The starting design is an antibody Fv that lies across the strands and adjoining loops of catechol 2,3-dioxygenase from Bacteroidota. Every structure and binding outcome here is computed, and none is measured.

The target sequence is: MCSISLEDNTNKTNFIMKYHPLSIRPFLGAEDFELSRNFYRYIGFQEVLLGAHLSLFKVGEFGFYLQHAYVKDWIENTMVFMEVENLDQLFEDYSLLDLQKKYKKVRLIPIRTQPWGRAFFLHDPSGILWHFGVFNKQ

The starting design is: VH: EVQLVQSGAEVKKPGESLRISCKGSGYTSNKYYISWVRQMPGKGLEWMGRIYLGNSATNYSPSFQGHVTLSADKSISTAYLQWSSLKASDTAIYYCARDLDIFFDPEDSWGQGTLVTVSS VL: DIQMTQSPSSLSASVGDRVTITCRASQSNDFLLNWYQQKPGKAPKLLIYADHIRLSGVPSRFSGRLSGTDFTLTISSLQPEDFATYYCQQDYDTSSTFGQGTKVEIK

The two are predicted to dock like this:
Amino acid sequence: MCSISLEDNTNKTNFIMKYHPLSIRPFLGAEDFELSRNFYRYIGFQEVLLGAHLSLFKVGEFGFYLQHAYVKDWIENTMVFMEVENLDQLFEDYSLLDLQKKYKKVRLIPIRTQPWGRAFFLHDPSGILWHFGVFNKQ
Amino acid sequence: EVQLVQSGAEVKKPGESLRISCKGSGYTSNKYYISWVRQMPGKGLEWMGRIYLGNSATNYSPSFQGHVTLSADKSISTAYLQWSSLKASDTAIYYCARDLDIFFDPEDSWGQGTLVTVSS
Amino acid sequence: DIQMTQSPSSLSASVGDRVTITCRASQSNDFLLNWYQQKPGKAPKLLIYADHIRLSGVPSRFSGRLSGTDFTLTISSLQPEDFATYYCQQDYDTSSTFGQGTKVEIK
Repeated sequence: MCSISLEDNTNKTNFIMKYHPLSIRPFLGAEDFELSRNFYRYIGFQEVLLGAHLSLFKVGEFGFYLQHAYVKDWIENTMVFMEVENLDQLFEDYSLLDLQKKYKKVRLIPIRTQPWGRAFFLHDPSGILWHFGVFNKQ
Repeated sequence: EVQLVQSGAEVKKPGESLRISCKGSGYTSNKYYISWVRQMPGKGLEWMGRIYLGNSATNYSPSFQGHVTLSADKSISTAYLQWSSLKASDTAIYYCARDLDIFFDPEDSWGQGTLVTVSS
Repeated sequence: DIQMTQSPSSLSASVGDRVTITCRASQSNDFLLNWYQQKPGKAPKLLIYADHIRLSGVPSRFSGRLSGTDFTLTISSLQPEDFATYYCQQDYDTSSTFGQGTKVEIK
């Protein structure tokens, strides 16, 4: 008996996302939720408080959820990269806020040059490491 | 597999010149820095300077400026550490290491070390 | 004057002890701090970078933190394989400085 099978297609490629998501937002933890809320408002994120233990923080079209949850190894190994067009001006603006005087655990590290581009670094109050950077052209 | 392979041990006399090498393999480009680190017998680590393989730009520790020369040959992905006139106090193990890039490549990469012995 | 002051210079401890090693920067906070482990006859091995981020494969008993002006490396429960010399490193944009080292000896 001959077996003939016709498939509409044989998938030989990986799935390609063809839909347009409206957002994608990580959850970031906080050791001191209220302190972290204060911090992110102070550095210019727009907050939408969602509950006693959760806030949405936005800048432009991007955002993240701040969660009142702290697992040391998870949070202290969390890194975020924000690609920006005006890196030098942003660093100067953040420098003028005296973040290290206002927030005990926060460190603002000056712009450094890497083979791929330029970036400065900011430890948030819980140990999340922010990169603010620009890639080299071409 | 990404790795740094250094040239072999050297036994020299004071006043002689020497160049030791550090060859990178498994890297996709020459867009990285190589640092050189000295460790004298029984002593700690001392950062000597670094060189960018892409264009041979250098930065020296003040303690080593003028004492050693860093150079590179990007065509063979190799960095060099050179003395024009060795002293007995140059007896040490010399490591090369790729500078940490915490965004693209946080992996630790050190050569195996080159023992340089300078004695009369 | 970029000097990393590391303390203690040596210590002895028993398996299971909590060990803390401290590095104090002599200058401003324009560096990222790294911690290395070195065993005799071997190249240094990175444990912690950017103050507190643990490199993949490093046991969770190793942790880094900033307290006031002091950077610390803590080994929460010392193991026999942790006998080594530990170095902090100030990692500046174009330069670097190592601390003097702390030799950890197992009793």

Numbering runs sequentially along each chain, with binder residues labelled heavy or light. In CDR-H3, heavy I102, F103 and F104 cover an aromatic patch comprising target F81, W116, F121, H131 and F135. Light L32 and I53 meet neighbouring hydrophobic residues, while light D51, D91 and R54 form salt bridges with target R107, R112 and D73, respectively.

In the first step, introducing heavy F104W and light D93T sharply lowers predicted binding. The original phenylalanine rests against target W116 and F135, and the aspartate hydrogen-bonds to the backbone of target T113. The variant cannot be placed reliably, so which mutation does the harm is unclear.

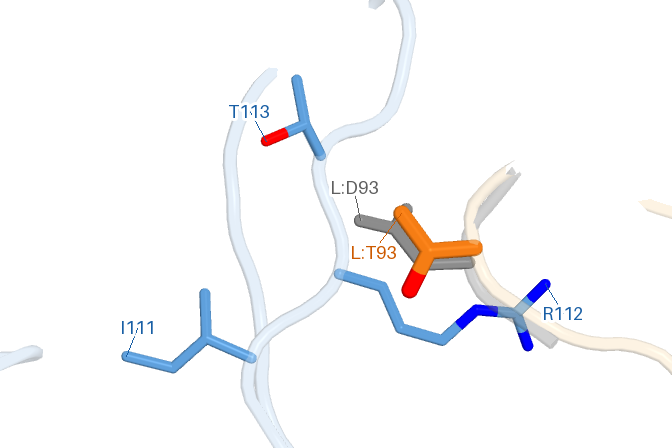
Light D93T near target I111, R112 and T113, with the old side chain gray, the new one orange and target residues blue. The close-ups each come from a single predicted structure, whose polar contacts are dashed; the text counts only contacts that most of the models share.

With light F31L and D93W, modelled engagement falls far below that of the starting design. Light F31 had bonded to target R107 through its backbone, which leucine could also do. Tryptophan may be too bulky beside target R112, but no dependable structure confirms this.

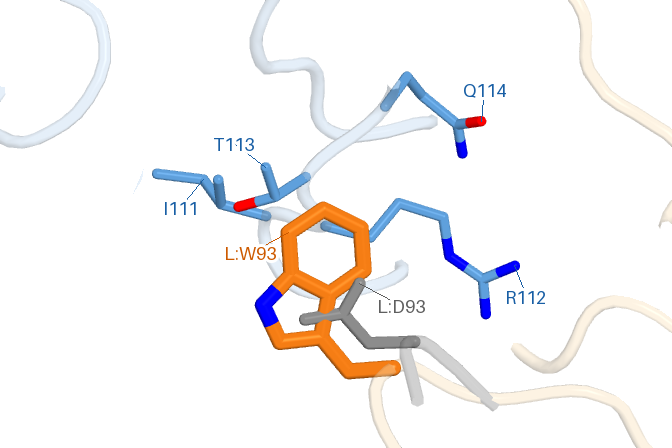
Light D93W, overlaid on the earlier pose, beside target R112 and T113.

Heavy A57D with light H52N yields a predicted affinity gain. Heavy position 57 makes no lasting contact either way. In CDR-L2, asparagine keeps histidine's hydrogen bonds to the backbone of target E76 and G127, and bonds to target H123 where the ring had only packed. A compact polar group plausibly fits better here, although its effect is not isolated. Both mutations are carried forward into the best design so far.

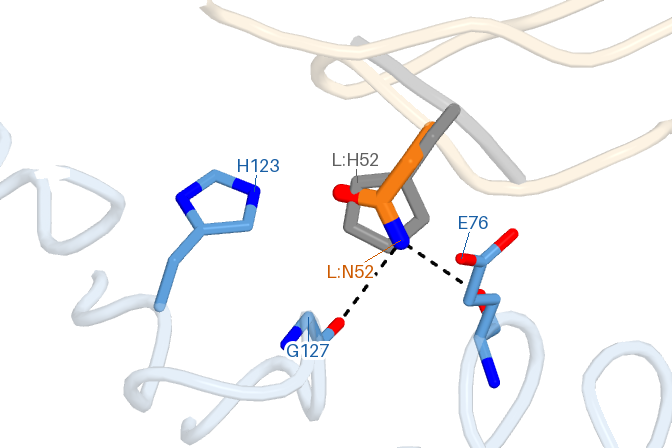
Light H52N among target E76, H123 and G127.

Introducing heavy K31P, heavy F103V and light D51I greatly weakens predicted binding. Heavy position 31 still only grazes target P115. Valine stays on target F81 and W116 but exchanges F135 for H131, and isoleucine forfeits the salt bridge to target R107. Losing either the aromatic ring or the charge could explain the decline.

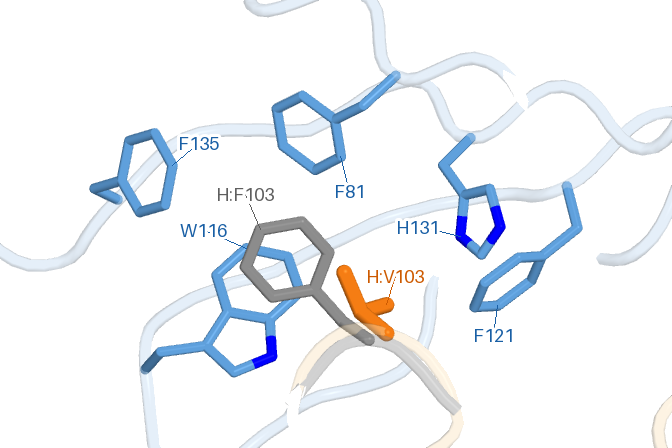
Heavy F103V with target F81, W116, F121, H131 and F135.

Light D91S and D93F leave computed engagement far below the best design so far. Both CDR-L3 aspartates had touched target R112, and the variant has no trustworthy placement. Removing negative charge beside an arginine is a plausible cause.

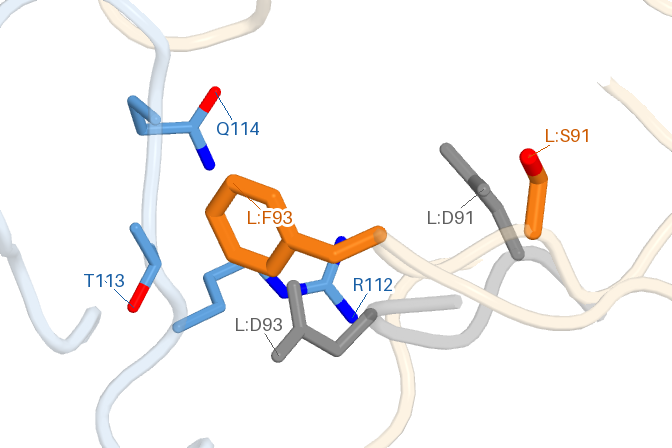
Light D91S and D93F, overlaid on the earlier pose, near target R112, T113 and Q114.

Combining light F31Y, N52Y and I53V gives a predicted affinity loss. Light Y31 keeps the backbone bond to target R107, but light Y52 merely leans on target E76 and H123, without asparagine's hydrogen bonds. Valine shifts from target L129 to M79. New contacts elsewhere apparently fail to offset these changes.

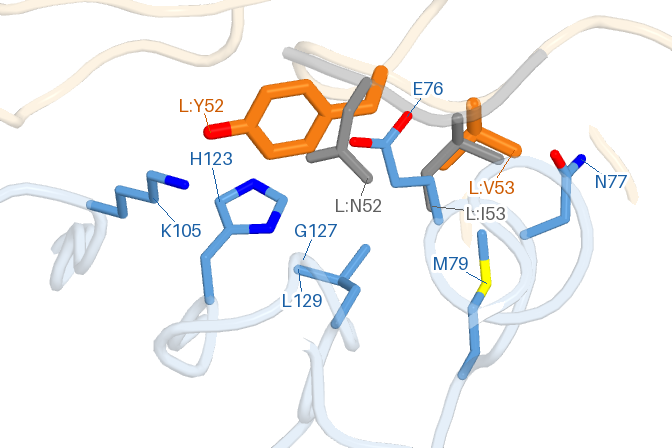
Light N52Y and I53V near target E76, N77, M79, H123 and L129.

Introducing heavy D101S, heavy F104W and light Y49S lowers expected binding steeply. Heavy S101 hydrogen-bonds to target W116, heavy W104 still lies against it, and light position 49 loses only a glancing touch on target M79. These contacts do not explain the drop, though heavy F104W also featured in the first step.

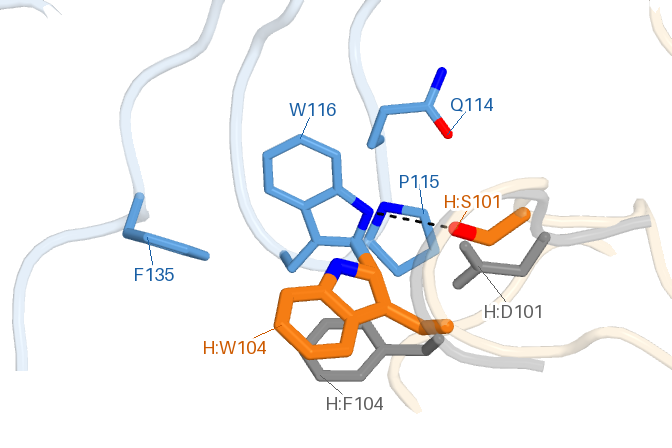
Heavy F104W and D101S beside target P115, W116 and F135.

The effect of heavy D101E and light L32I is reduced modelled engagement. The longer glutamate rests on target P115, whereas aspartate brushed target W116. Isoleucine retains leucine's partners, target I109, R112 and F121. Its different branching might fit less comfortably, but the contacts reveal no clear cause.

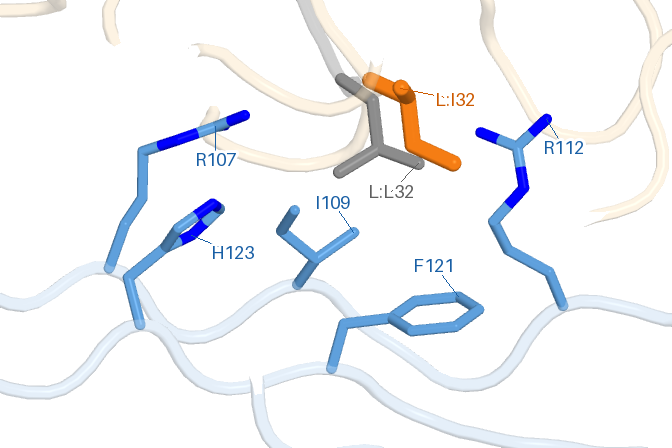
Light L32I against target I109, R112 and F121.

Light D30E, D51S and D93N together bring a large predicted affinity loss, with no credible bound structure. Light D30 had contacted target P110 and R112, light D51 had paired with target R107, and light D93 had adjoined R112. Lengthening one acid and neutralising the others probably spoils the match to this basic surface.

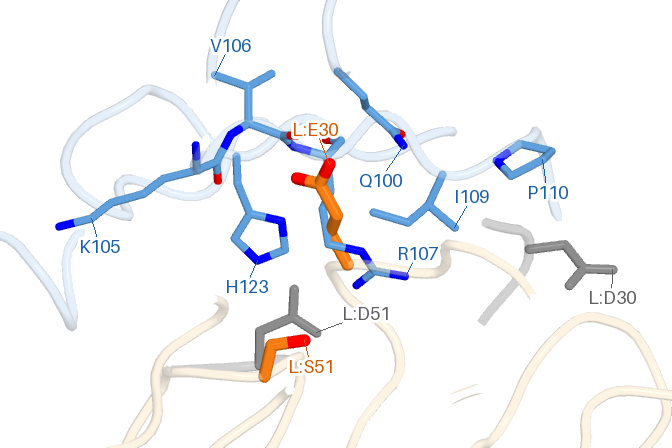
Light D30E and D51S, overlaid on the earlier pose, near target R107, P110 and H123.

Introducing heavy D105N, light N29I and light D51A severely lowers predicted binding. Heavy D105 had no stable partner, and light N29 lay against target Q100. The new arrangement is uncertain, but alanine cannot form the salt bridge to target R107, again suggesting that this charge matters.

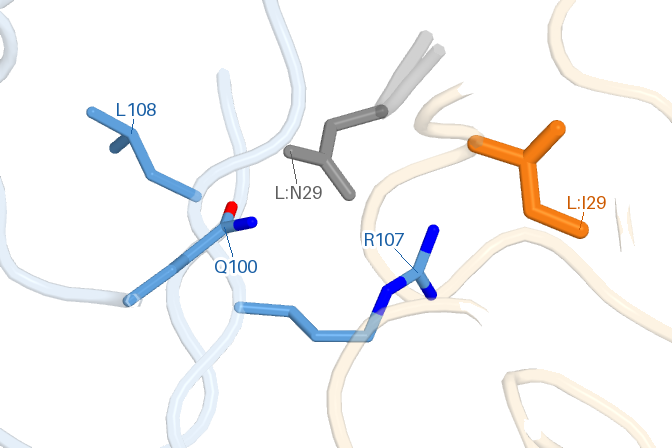
Light N29I, overlaid on the earlier pose, beside target Q100, R107 and L108.

With light N29I, N52H and S96A, computed engagement is greatly reduced, and the complex cannot be modelled with confidence. Light S96 had no regular contact, so suspicion falls on placing a hydrophobic group beside target Q100 and on giving up the asparagine bonded to target H123.

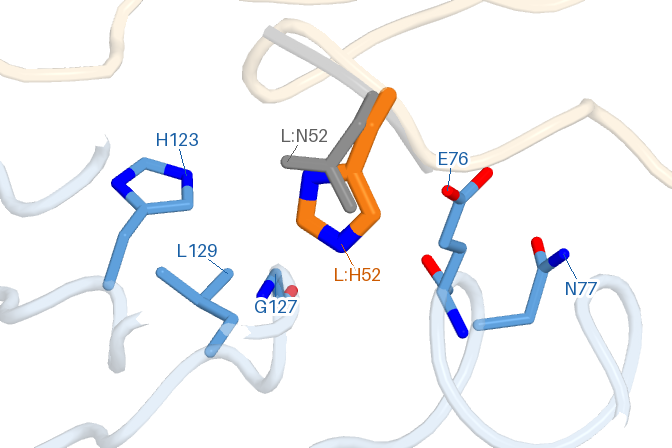
Light N52H, overlaid on the earlier pose, near target E76, H123 and G127.

Pairing light L32F with Y92H produces a predicted affinity loss. Phenylalanine touches target I109, R112 and F121 just as leucine does, and light position 92 remains at the fringe of R112. With the partners unchanged, neither mutation can be singled out.

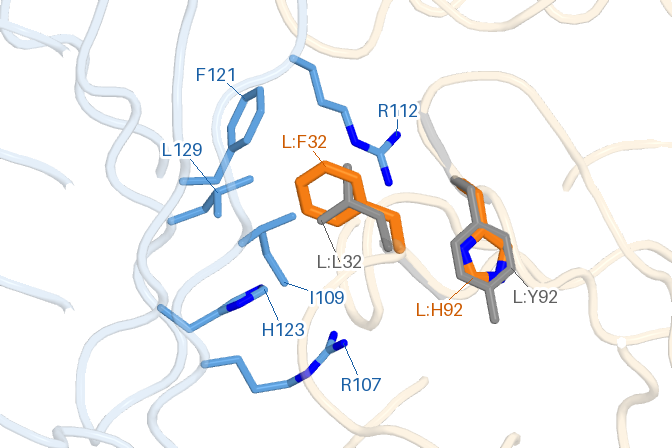
Light L32F and Y92H with target I109, R112, F121 and L129.

Introducing light N29I, N52H and Y92N cuts expected binding sharply. Light I29 moves from target Q100 to R107, and light N92 gains a backbone bond to target R112. However, histidine lacks asparagine's hydrogen bond to target H123, light A50 also loses its bond there, and light L32 leaves R112. Weaker anchoring around H123 may contribute.

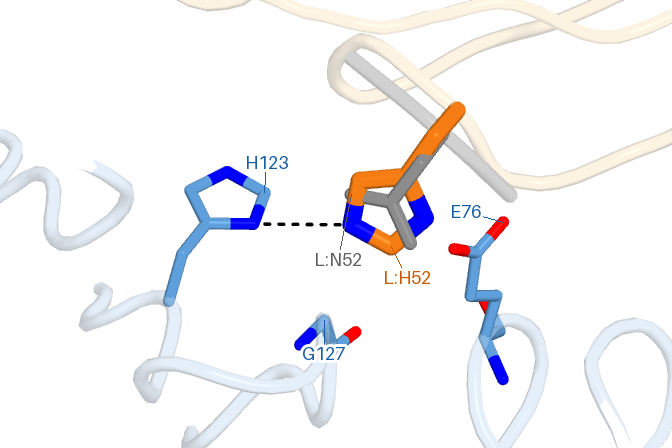
Light N52H among target E76, H123 and G127.

Heavy F103Y and light N52S put modelled engagement far below the best design so far. Tyrosine adds a hydroxyl where phenylalanine met target F81, W116 and F135, while serine may be too short to bridge target E76, H123 and G127. Both explanations are tentative because the placement is unreliable.

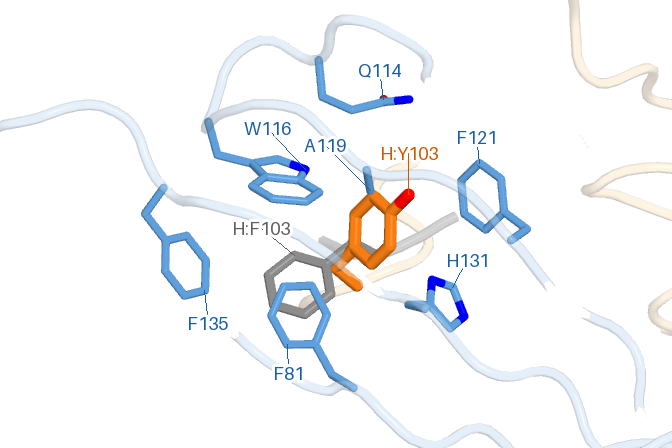
Heavy F103Y with target F81, W116, F121, H131 and F135.

Light I53H with D93H gives a large predicted affinity loss and no settled binding geometry. Isoleucine had rested on target N77 and L129, and aspartate on target R112. A rigid, mostly neutral ring may substitute poorly for either the aliphatic chain or the acid.

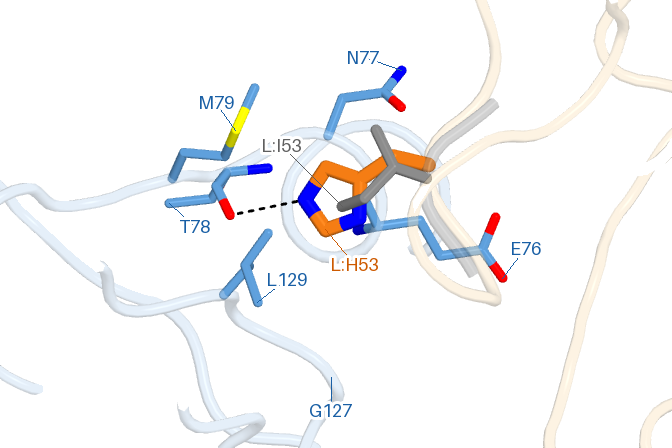
Light I53H near target N77, M79 and L129.

Introducing heavy F104R, light N29G and light N52Y strongly lowers predicted binding. Arginine brings charge to an aromatic contact with target W116, glycine removes the side chain beside target Q100, and tyrosine again replaces the hydrogen-bonding asparagine. Without a reliable structure, their contributions remain unresolved.

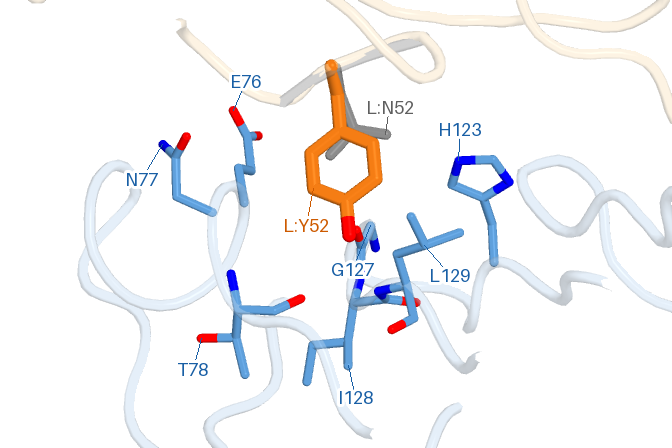
Light N52Y, overlaid on the earlier pose, near target E76, H123 and G127.

With heavy D105N, light L32F and light I53K, modelled engagement improves on the best design so far. Heavy N105 has no persistent contact, while light F32 keeps leucine's partners and also reaches target L129. Lysine lays its chain along target N77, M79 and L129 and hydrogen-bonds to the backbone of target E76 and G127, as light N52 switches to the E76 side chain. Since light L32F earlier accompanied a loss, lysine's hydrocarbon stem and polar tip offer an attractive explanation, though an unproven one. All three mutations are kept.

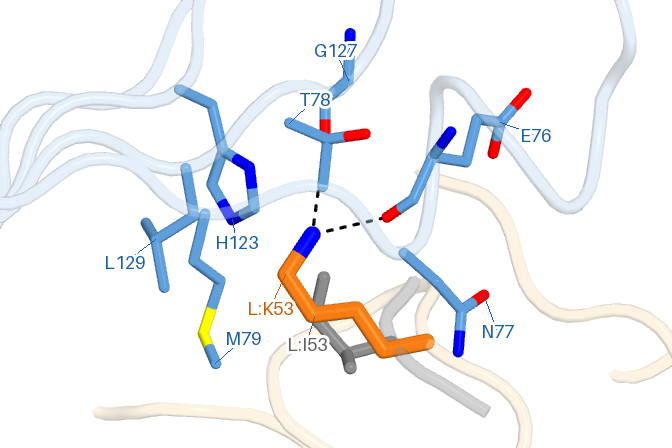
Light I53K with target E76, N77, M79, G127 and L129.

The overall best design therefore carries heavy A57D and D105N with light L32F, H52N and I53K. Its predicted binding is far better than that of the starting design, and its interface is modelled with moderate confidence.

The final design is: VH: EVQLVQSGAEVKKPGESLRISCKGSGYTSNKYYISWVRQMPGKGLEWMGRIYLGNSDTNYSPSFQGHVTLSADKSISTAYLQWSSLKASDTAIYYCARDLDIFFNPEDSWGQGTLVTVSS VL: DIQMTQSPSSLSASVGDRVTITCRASQSNDFFLNWYQQKPGKAPKLLIYADNKRLSGVPSRFSGRLSGTDFTLTISSLQPEDFATYYCQQDYDTSSTFGQGTKVEIK

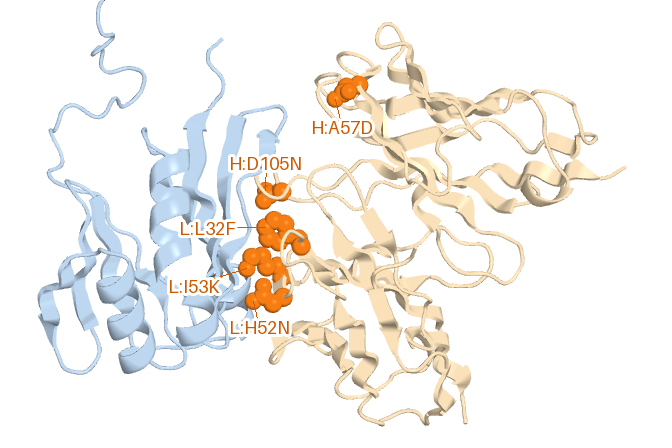
The final complex, with the target pale blue, the binder pale orange and side chains that differ from the start as orange spheres.

Against this target, the predictions favor phenylalanines at heavy 103 and 104 on the aromatic patch around target W116, and a hydrophobic residue at light 32 against target I109 and F121. They favor aspartate at light 51 to pair with target R107, and aspartates at light 30, 91 and 93 around target R112. Near the backbone of target E76 and G127, the preferred combination is a compact asparagine at light 52 and a long, hydrogen-donating lysine at light 53, next to the salt bridge between light R54 and target D73.

Because the mutations come in groups, each preference is an inference. The predictions nonetheless argue against neutralising those light-chain acids, placing a ring at light 52, replacing the asparagine at light 29, or changing the size or polarity of the CDR-H3 phenylalanines.